# Binding the S1-like domain of translation initiation factor 1A 2

The binder covers a patch of beta strands and neighbouring loops, where nonpolar side chains lie among polar and charged ones. This surface belongs to the S1-like domain of translation initiation factor 1A 2 from Methanosarcina acetivorans.

Target sequence: TRVRTPRKENHEVLATVGSLLGSKRVNLQCMDGVVRMGRIPGSKNKKMWIREGDVVIVTPWEIQDTKADVIWKYT

Starting binder, a helical miniprotein of 75 residues: MSLDELIESLKRYAFRALKNRDDLAGSKLNIIKMSARFVKEGRAAGKMSDKKVERLEEELLLIMLDMKRRRAKQQ

Co-folded model of the target and the binder:
Amino acid sequence: TRVRTPRKENHEVLATVGSLLGSKRVNLQCMDGVVRMGRIPGSKNKKMWIREGDVVIVTPWEIQDTKADVIWKYT
Amino acid sequence: MSLDELIESLKRYAFRALKNRDDLAGSKLNIIKMSARFVKEGRAAGKMSDKKVERLEEELLLIMLDMKRRRAKQQ
């Protein structure tokens, strides 16, 4: 079966959502073993409804590797 | 332990979590933690290629999305 997968050339990492931290922030257990704080996009044209246990793709920040942006949510 | 053996053990873990009606958010976190440990150890031993990581990511996605689908049918 075909499904979107993390693209290594874009530094994408698979993760699951842990605790919800409020203010569009979540804890992420990432497949590379790092626990990160994830930032949820909140633009007018794109909203993501994230719950504990969701499977997501994230991009870690370049300088603060303990933070990442959530870029995709599996439904 | 081989990649195939890890994948089979994760499938058994997922099946048991569904059967026991365990919290799936926690179960998915555990699946990712077990997979991350396997990847870390395999890379340290020179036994984990990017191709194998991609395969593992695909299998994890299938397992975790199937858990969501099956839990919905239990309710």
């Amino acid at each position: 079966t075909r499904v979107r997968t993390p693209r290594k050339e874009n530094h994408e990492v698979l993760a699951t959502v842990g605790s919800l931290l409020g203010s569009k922030r979540v804890n992420l257990q990432c497949m590379d073993g790092v626990v990160r704080m994830g930032r949820i996009p909140g633009s007018k044209n794109k909203k993501m409804w994230i719950r504990e246990g969701d499977v997501v793709i994230v991009t870690p920040w370049e300088i603060q590797d303990t933070k990442a942006d959530v870029i995709w949510k599996y439904t | 332990m081989s990649l195939d053996e890890l994948i089979e053990s994760l499938k058994r873990y997922a099946f048991r979590a569904l059967k026991n009606r365990d919290d799936l958010a926690g179960s998915k976190l555990n699946i990712i933690k077990m997979s991350a440990r396997f990847v870390k150890e395999g890379r340290a031993a020179g036994k984990m290629s990017d191709k194998k990581v991609e395969r593992l990511e695909e299998e994890l996605l299938l397992i975790m999305l199937d858990m969501k689908r099956r839990r919905a049918k239990q309710q």

All structures and binding effects here are computed, not measured. Each step is compared with the working design, the best variant so far.

## Step 1: A25Q+M64Y

Q: What is the predicted effect of A25Q+M64Y on binding?

A: Neutral. In helix 2, binder position 25 trades target E52 for G53, while in helix 3, tyrosine rests on target V55 as methionine did. The larger side chains seem to add little, and the starting binder remains the working design.

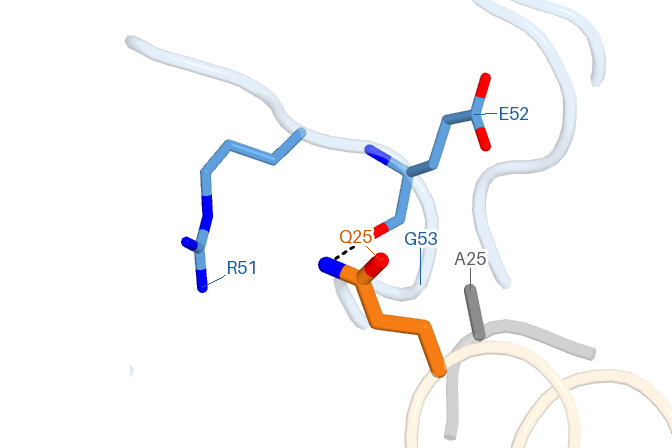
A25Q near target R51, E52 and G53, with the old side chain gray, the new one orange and target residues blue. Only one of the repeated predictions is pictured each time, with dashes for its possible hydrogen bonds; the description keeps to bonds found in a majority of the models.

## Step 2: L60V

Q: Does the L60V variant retain less predicted affinity than the working design?

A: No, it holds more. Valine in helix 3 keeps leucine's contacts with target L14 and M31. Binder I32 and S35 now also reach target M31, and binder E54 hydrogen-bonds to the backbone of target K8, though binder A25 leaves target E52. The shorter side chain may let the helices settle around M31. L60V is carried forward.

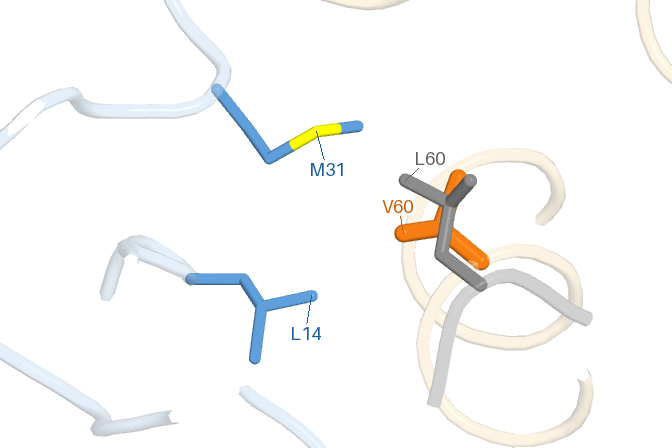
L60V beside target L14 and M31.

## Step 3: A36K

Q: Is A36K expected to enhance or reduce affinity?

A: It is expected to reduce it greatly. Alanine in helix 2 sits against target M31. Lysine instead hydrogen-bonds to target Q29, which loses its contacts with binder L29, I32 and K33. The long, charged side chain probably displaces its neighbours.

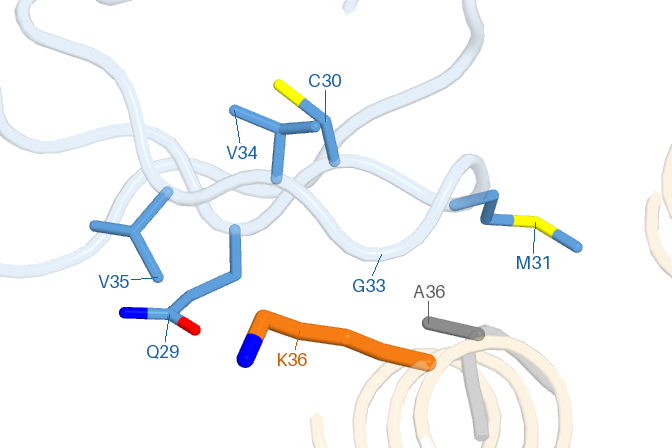
A36K near target Q29, M31 and G33.

## Step 4: E57A

Q: Is the binder improved by E57A?

A: It appears not; predicted binding worsens sharply. In helix 3, E57 forms a salt bridge with target K8, hydrogen-bonds to the backbone of target L14, and lies against target P6, L14 and M31. Alanine keeps only the M31 contact. Binder D50 pairs with K8 instead, apparently without making up the loss.

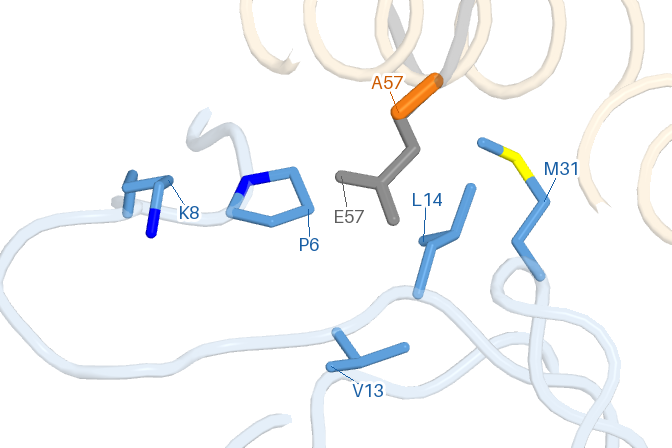
E57A among target P6, K8, L14 and M31.

## Step 5: E57V+L65Y

Q: What is the modelled effect of E57V+L65Y on binding?

A: Strongly negative. Valine still touches target P6, L14 and M31 but cannot make glutamate's polar bonds. Further along helix 3, tyrosine loses leucine's steady contact with target Y74. Either replacement could contribute.

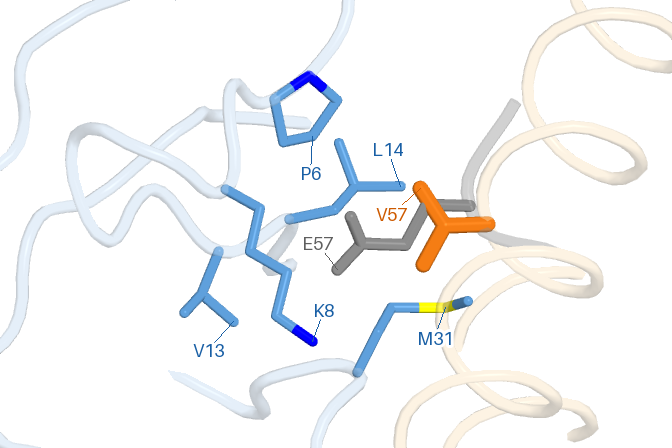
E57V among target P6, K8, L14 and M31.

## Step 6: A36L+E57K

Q: Does A36L+E57K leave less computed affinity than the working design has?

A: Yes, far less. The variant cannot be placed reliably on the target, so its contacts are unknown. Leucine may crowd target M31, where alanine fitted, and lysine may repel target K8, which glutamate attracted.

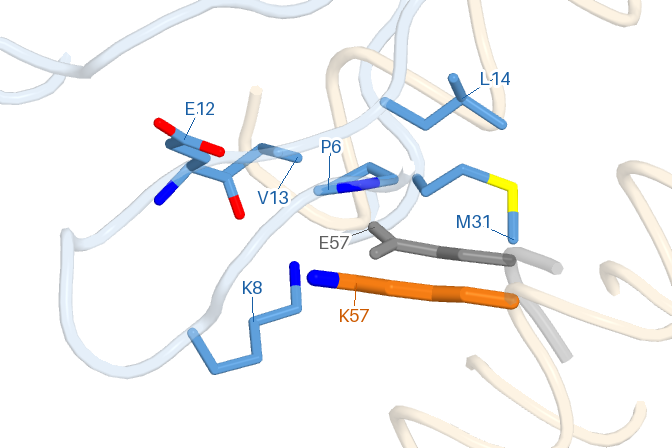
E57K laid onto the earlier design's pose, near target K8, L14 and M31.

## Step 7: L61W

Q: Should L61W be affinity-enhancing or affinity-reducing?

A: It is expected to be strongly reducing. Leucine in helix 3 nestles against target V3, L14 and Y74, whereas the tryptophan variant has no dependable bound arrangement. The double ring may be too large for this nonpolar site.

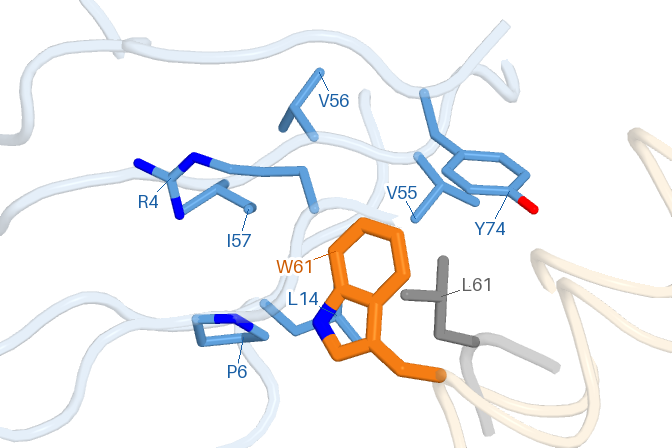
L61W near target P6, L14, V55 and Y74.

## Step 8: L29P

Q: Does L29P improve the binder?

A: It appears not; modelled binding worsens. Leucine touches target T16 and Q29, and proline touches T16 and G53. Binder V60 also loses target L14. Proline lacks a backbone hydrogen-bond donor and may distort helix 2.

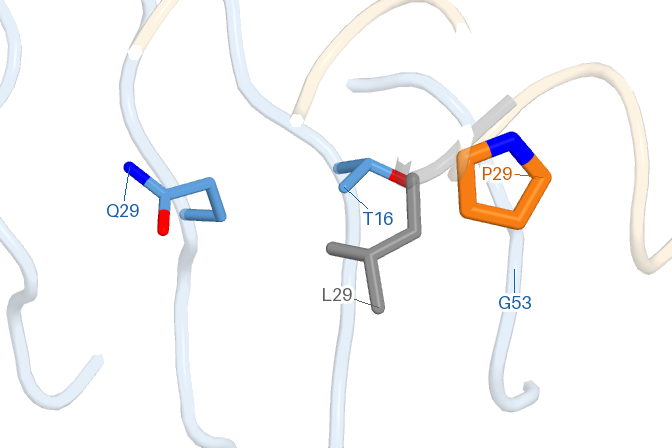
L29P beside target T16, Q29 and G53.

## Step 9: E57L

Q: What is the effect of E57L on predicted binding?

A: Negative. Leucine preserves the packing against target P6, L14 and M31 but loses the salt bridge and backbone hydrogen bond. Binder D50 again pairs with target K8. The drop is smaller than with alanine, suggesting that both packing and polar bonds count here.

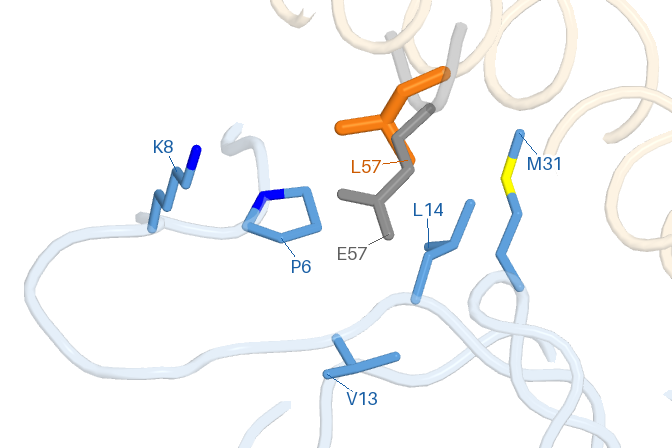
E57L among target P6, K8, L14 and M31.

## Step 10: I32Y+A36V

Q: Is the I32Y+A36V variant predicted to retain less affinity than the working design?

A: Yes, much less. Isoleucine in helix 2 lies on target T16, Q29 and M31. Tyrosine hydrogen-bonds to the target backbone at L14, Q29 and M31, while valine adds target Q29 to alanine's M31 contact. Binder L29 and K33 lose Q29. The added bulk may shift the helix at a cost the new bonds do not repay.

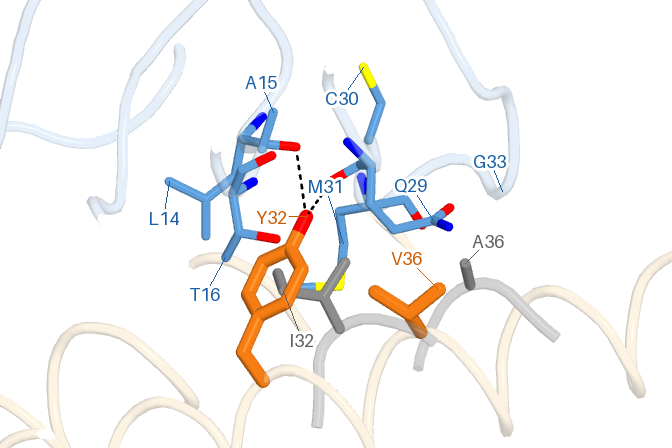
I32Y+A36V near target L14, T16, Q29 and M31.

## Step 11: D50W+E57F

Q: Is D50W+E57F expected to raise or lower affinity?

A: It is expected to lower it greatly, and no trustworthy complex emerges. In helix 3, D50 only grazes target K8, while E57 forms the salt bridge. Aromatic rings at both positions remove that bridge and its possible substitute, though their separate effects are unknown.

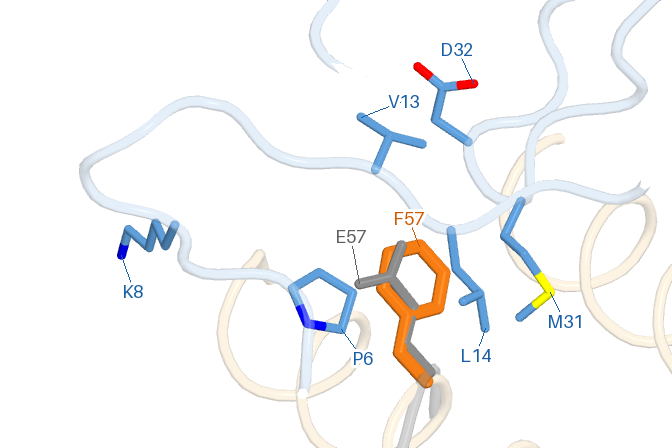
E57F near target P6, K8, L14 and M31.

## Step 12: K33L

Q: Is the binder improved by K33L?

A: It appears not; computed binding is far worse. Lysine in helix 2 leans on target Q29, and the leucine variant's placement is uncertain. A branched, nonpolar side chain may suit this polar neighbour poorly, but the contacts do not explain so large a loss.

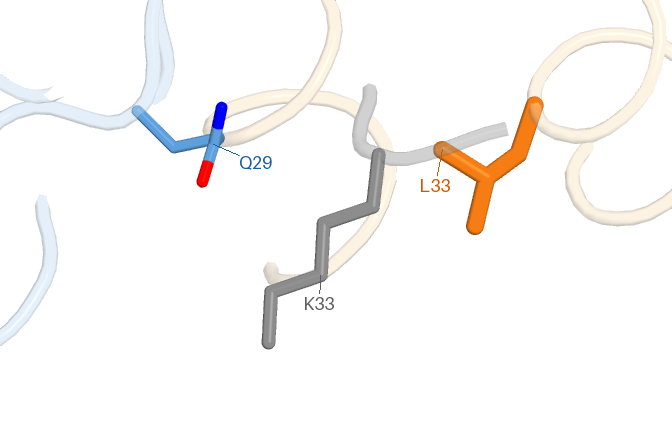
K33L laid onto the earlier design's pose, beside target Q29.

## Step 13: K28A+L29A

Q: What effect is K28A+L29A predicted to have on binding?

A: A strongly negative one. In helix 2, K28 hydrogen-bonds to the backbone of target G53, whereas alanine merely touches target T16. Binder position 29 keeps target Q29 but loses T16. The missing hydrogen bond is a plausible cause, although neither replacement is tested alone.

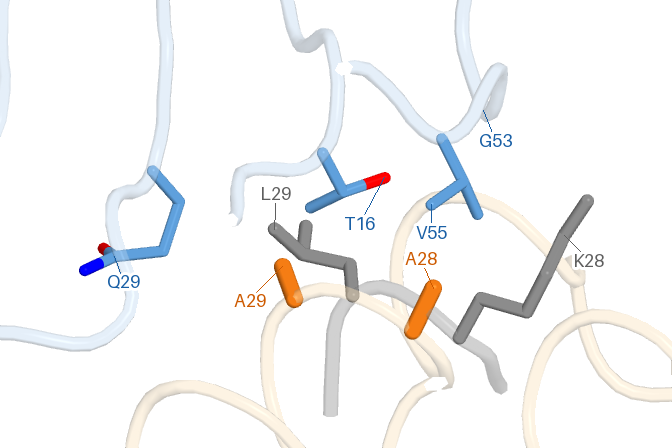
K28A+L29A near target T16, Q29, G53 and V55.

## Step 14: E57W

Q: Does the E57W variant retain less modelled affinity than the working design?

A: Yes, far less. Tryptophan covers target P6, L14 and M31 and adds V13, but forfeits glutamate's polar bonds. Extra nonpolar surface seems a poor substitute, even with binder D50 bridging to target K8.

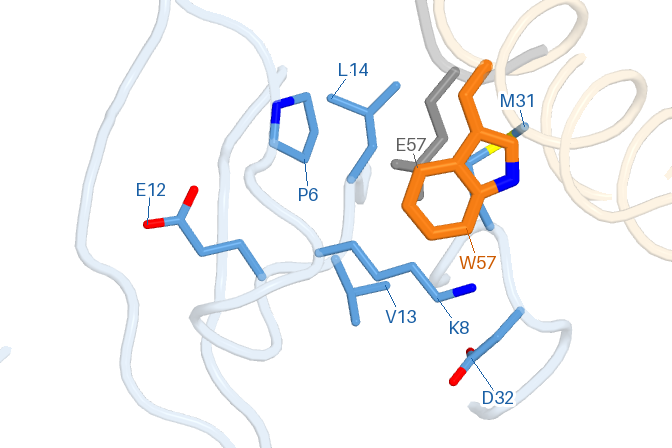
E57W among target P6, K8, V13, L14 and M31.

## Step 15: L29N+I32V

Q: Is L29N+I32V expected to enhance or reduce affinity?

A: It is expected to enhance it. Asparagine keeps target Q29 and releases T16, while valine keeps target T16, Q29 and M31 and adds C30. Binder A25 and K28 gain packing against target E52 and G53 respectively, though binder A36 leaves M31. Helix 2 may sit better with less bulk and a polar partner for Q29. Both replacements are carried forward, their separate contributions unknown.

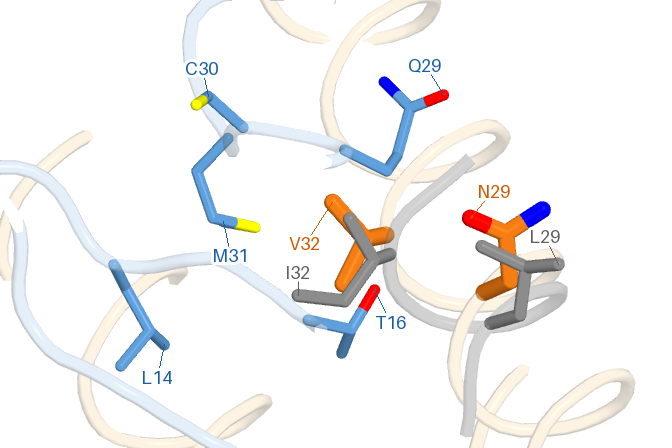
L29N+I32V beside target T16, Q29, C30 and M31.

## Step 16: L61I

Q: Is the binder improved by L61I?

A: It appears so; predicted binding strengthens. Isoleucine keeps leucine's contacts with target L14 and Y74 and adds V3 and T5. Binder A36 and L56 meet target M31 as binder V60 leaves it, and binder E57 makes the salt bridge to target K8 while losing target L14. Branching nearer the backbone may fit this site better. L61I is kept.

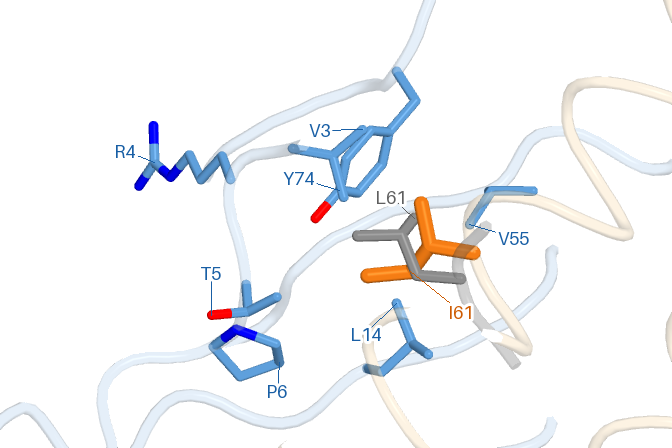
L61I among target V3, T5, L14 and Y74.

## L29N+I32V+L60V+L61I

The best design carries these four replacements and is predicted to bind far better than the starting binder.

Final sequence: MSLDELIESLKRYAFRALKNRDDLAGSKNNIVKMSARFVKEGRAAGKMSDKKVERLEEEVILIMLDMKRRRAKQQ

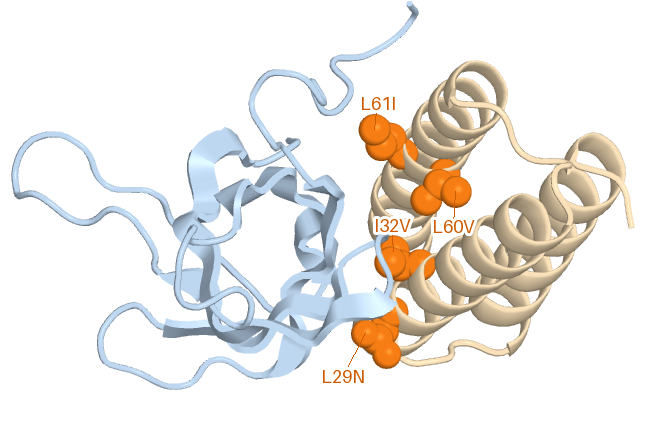
The whole final complex, with the target pale blue, the binder pale orange and side chains that differ from the start as orange spheres.

## What this target wants from a binder

The predictions favor compact nonpolar side chains over target L14, M31 and their neighbours: valine at binder position 60, isoleucine at 61 and alanine at 36. Valine at 32 is favored together with asparagine at 29.

They also favor glutamate at binder position 57, which can both pack against target M31 and pair with target K8. Binder K33 is worth keeping beside target Q29, and probably binder K28 for its hydrogen bond to target G53. In the final model, binder E58 and E59 also pair with target R2, and binder M64 and L65 cover target V55 and Y74, though no step isolates their value.

In the binder, the predictions argue against nonpolar residues at 57, tryptophan at 61, lysine at 36, leucine at 33, proline at 29, and enlarging 32 and 36 together. Close fit and matched charge appear to matter more here than added bulk.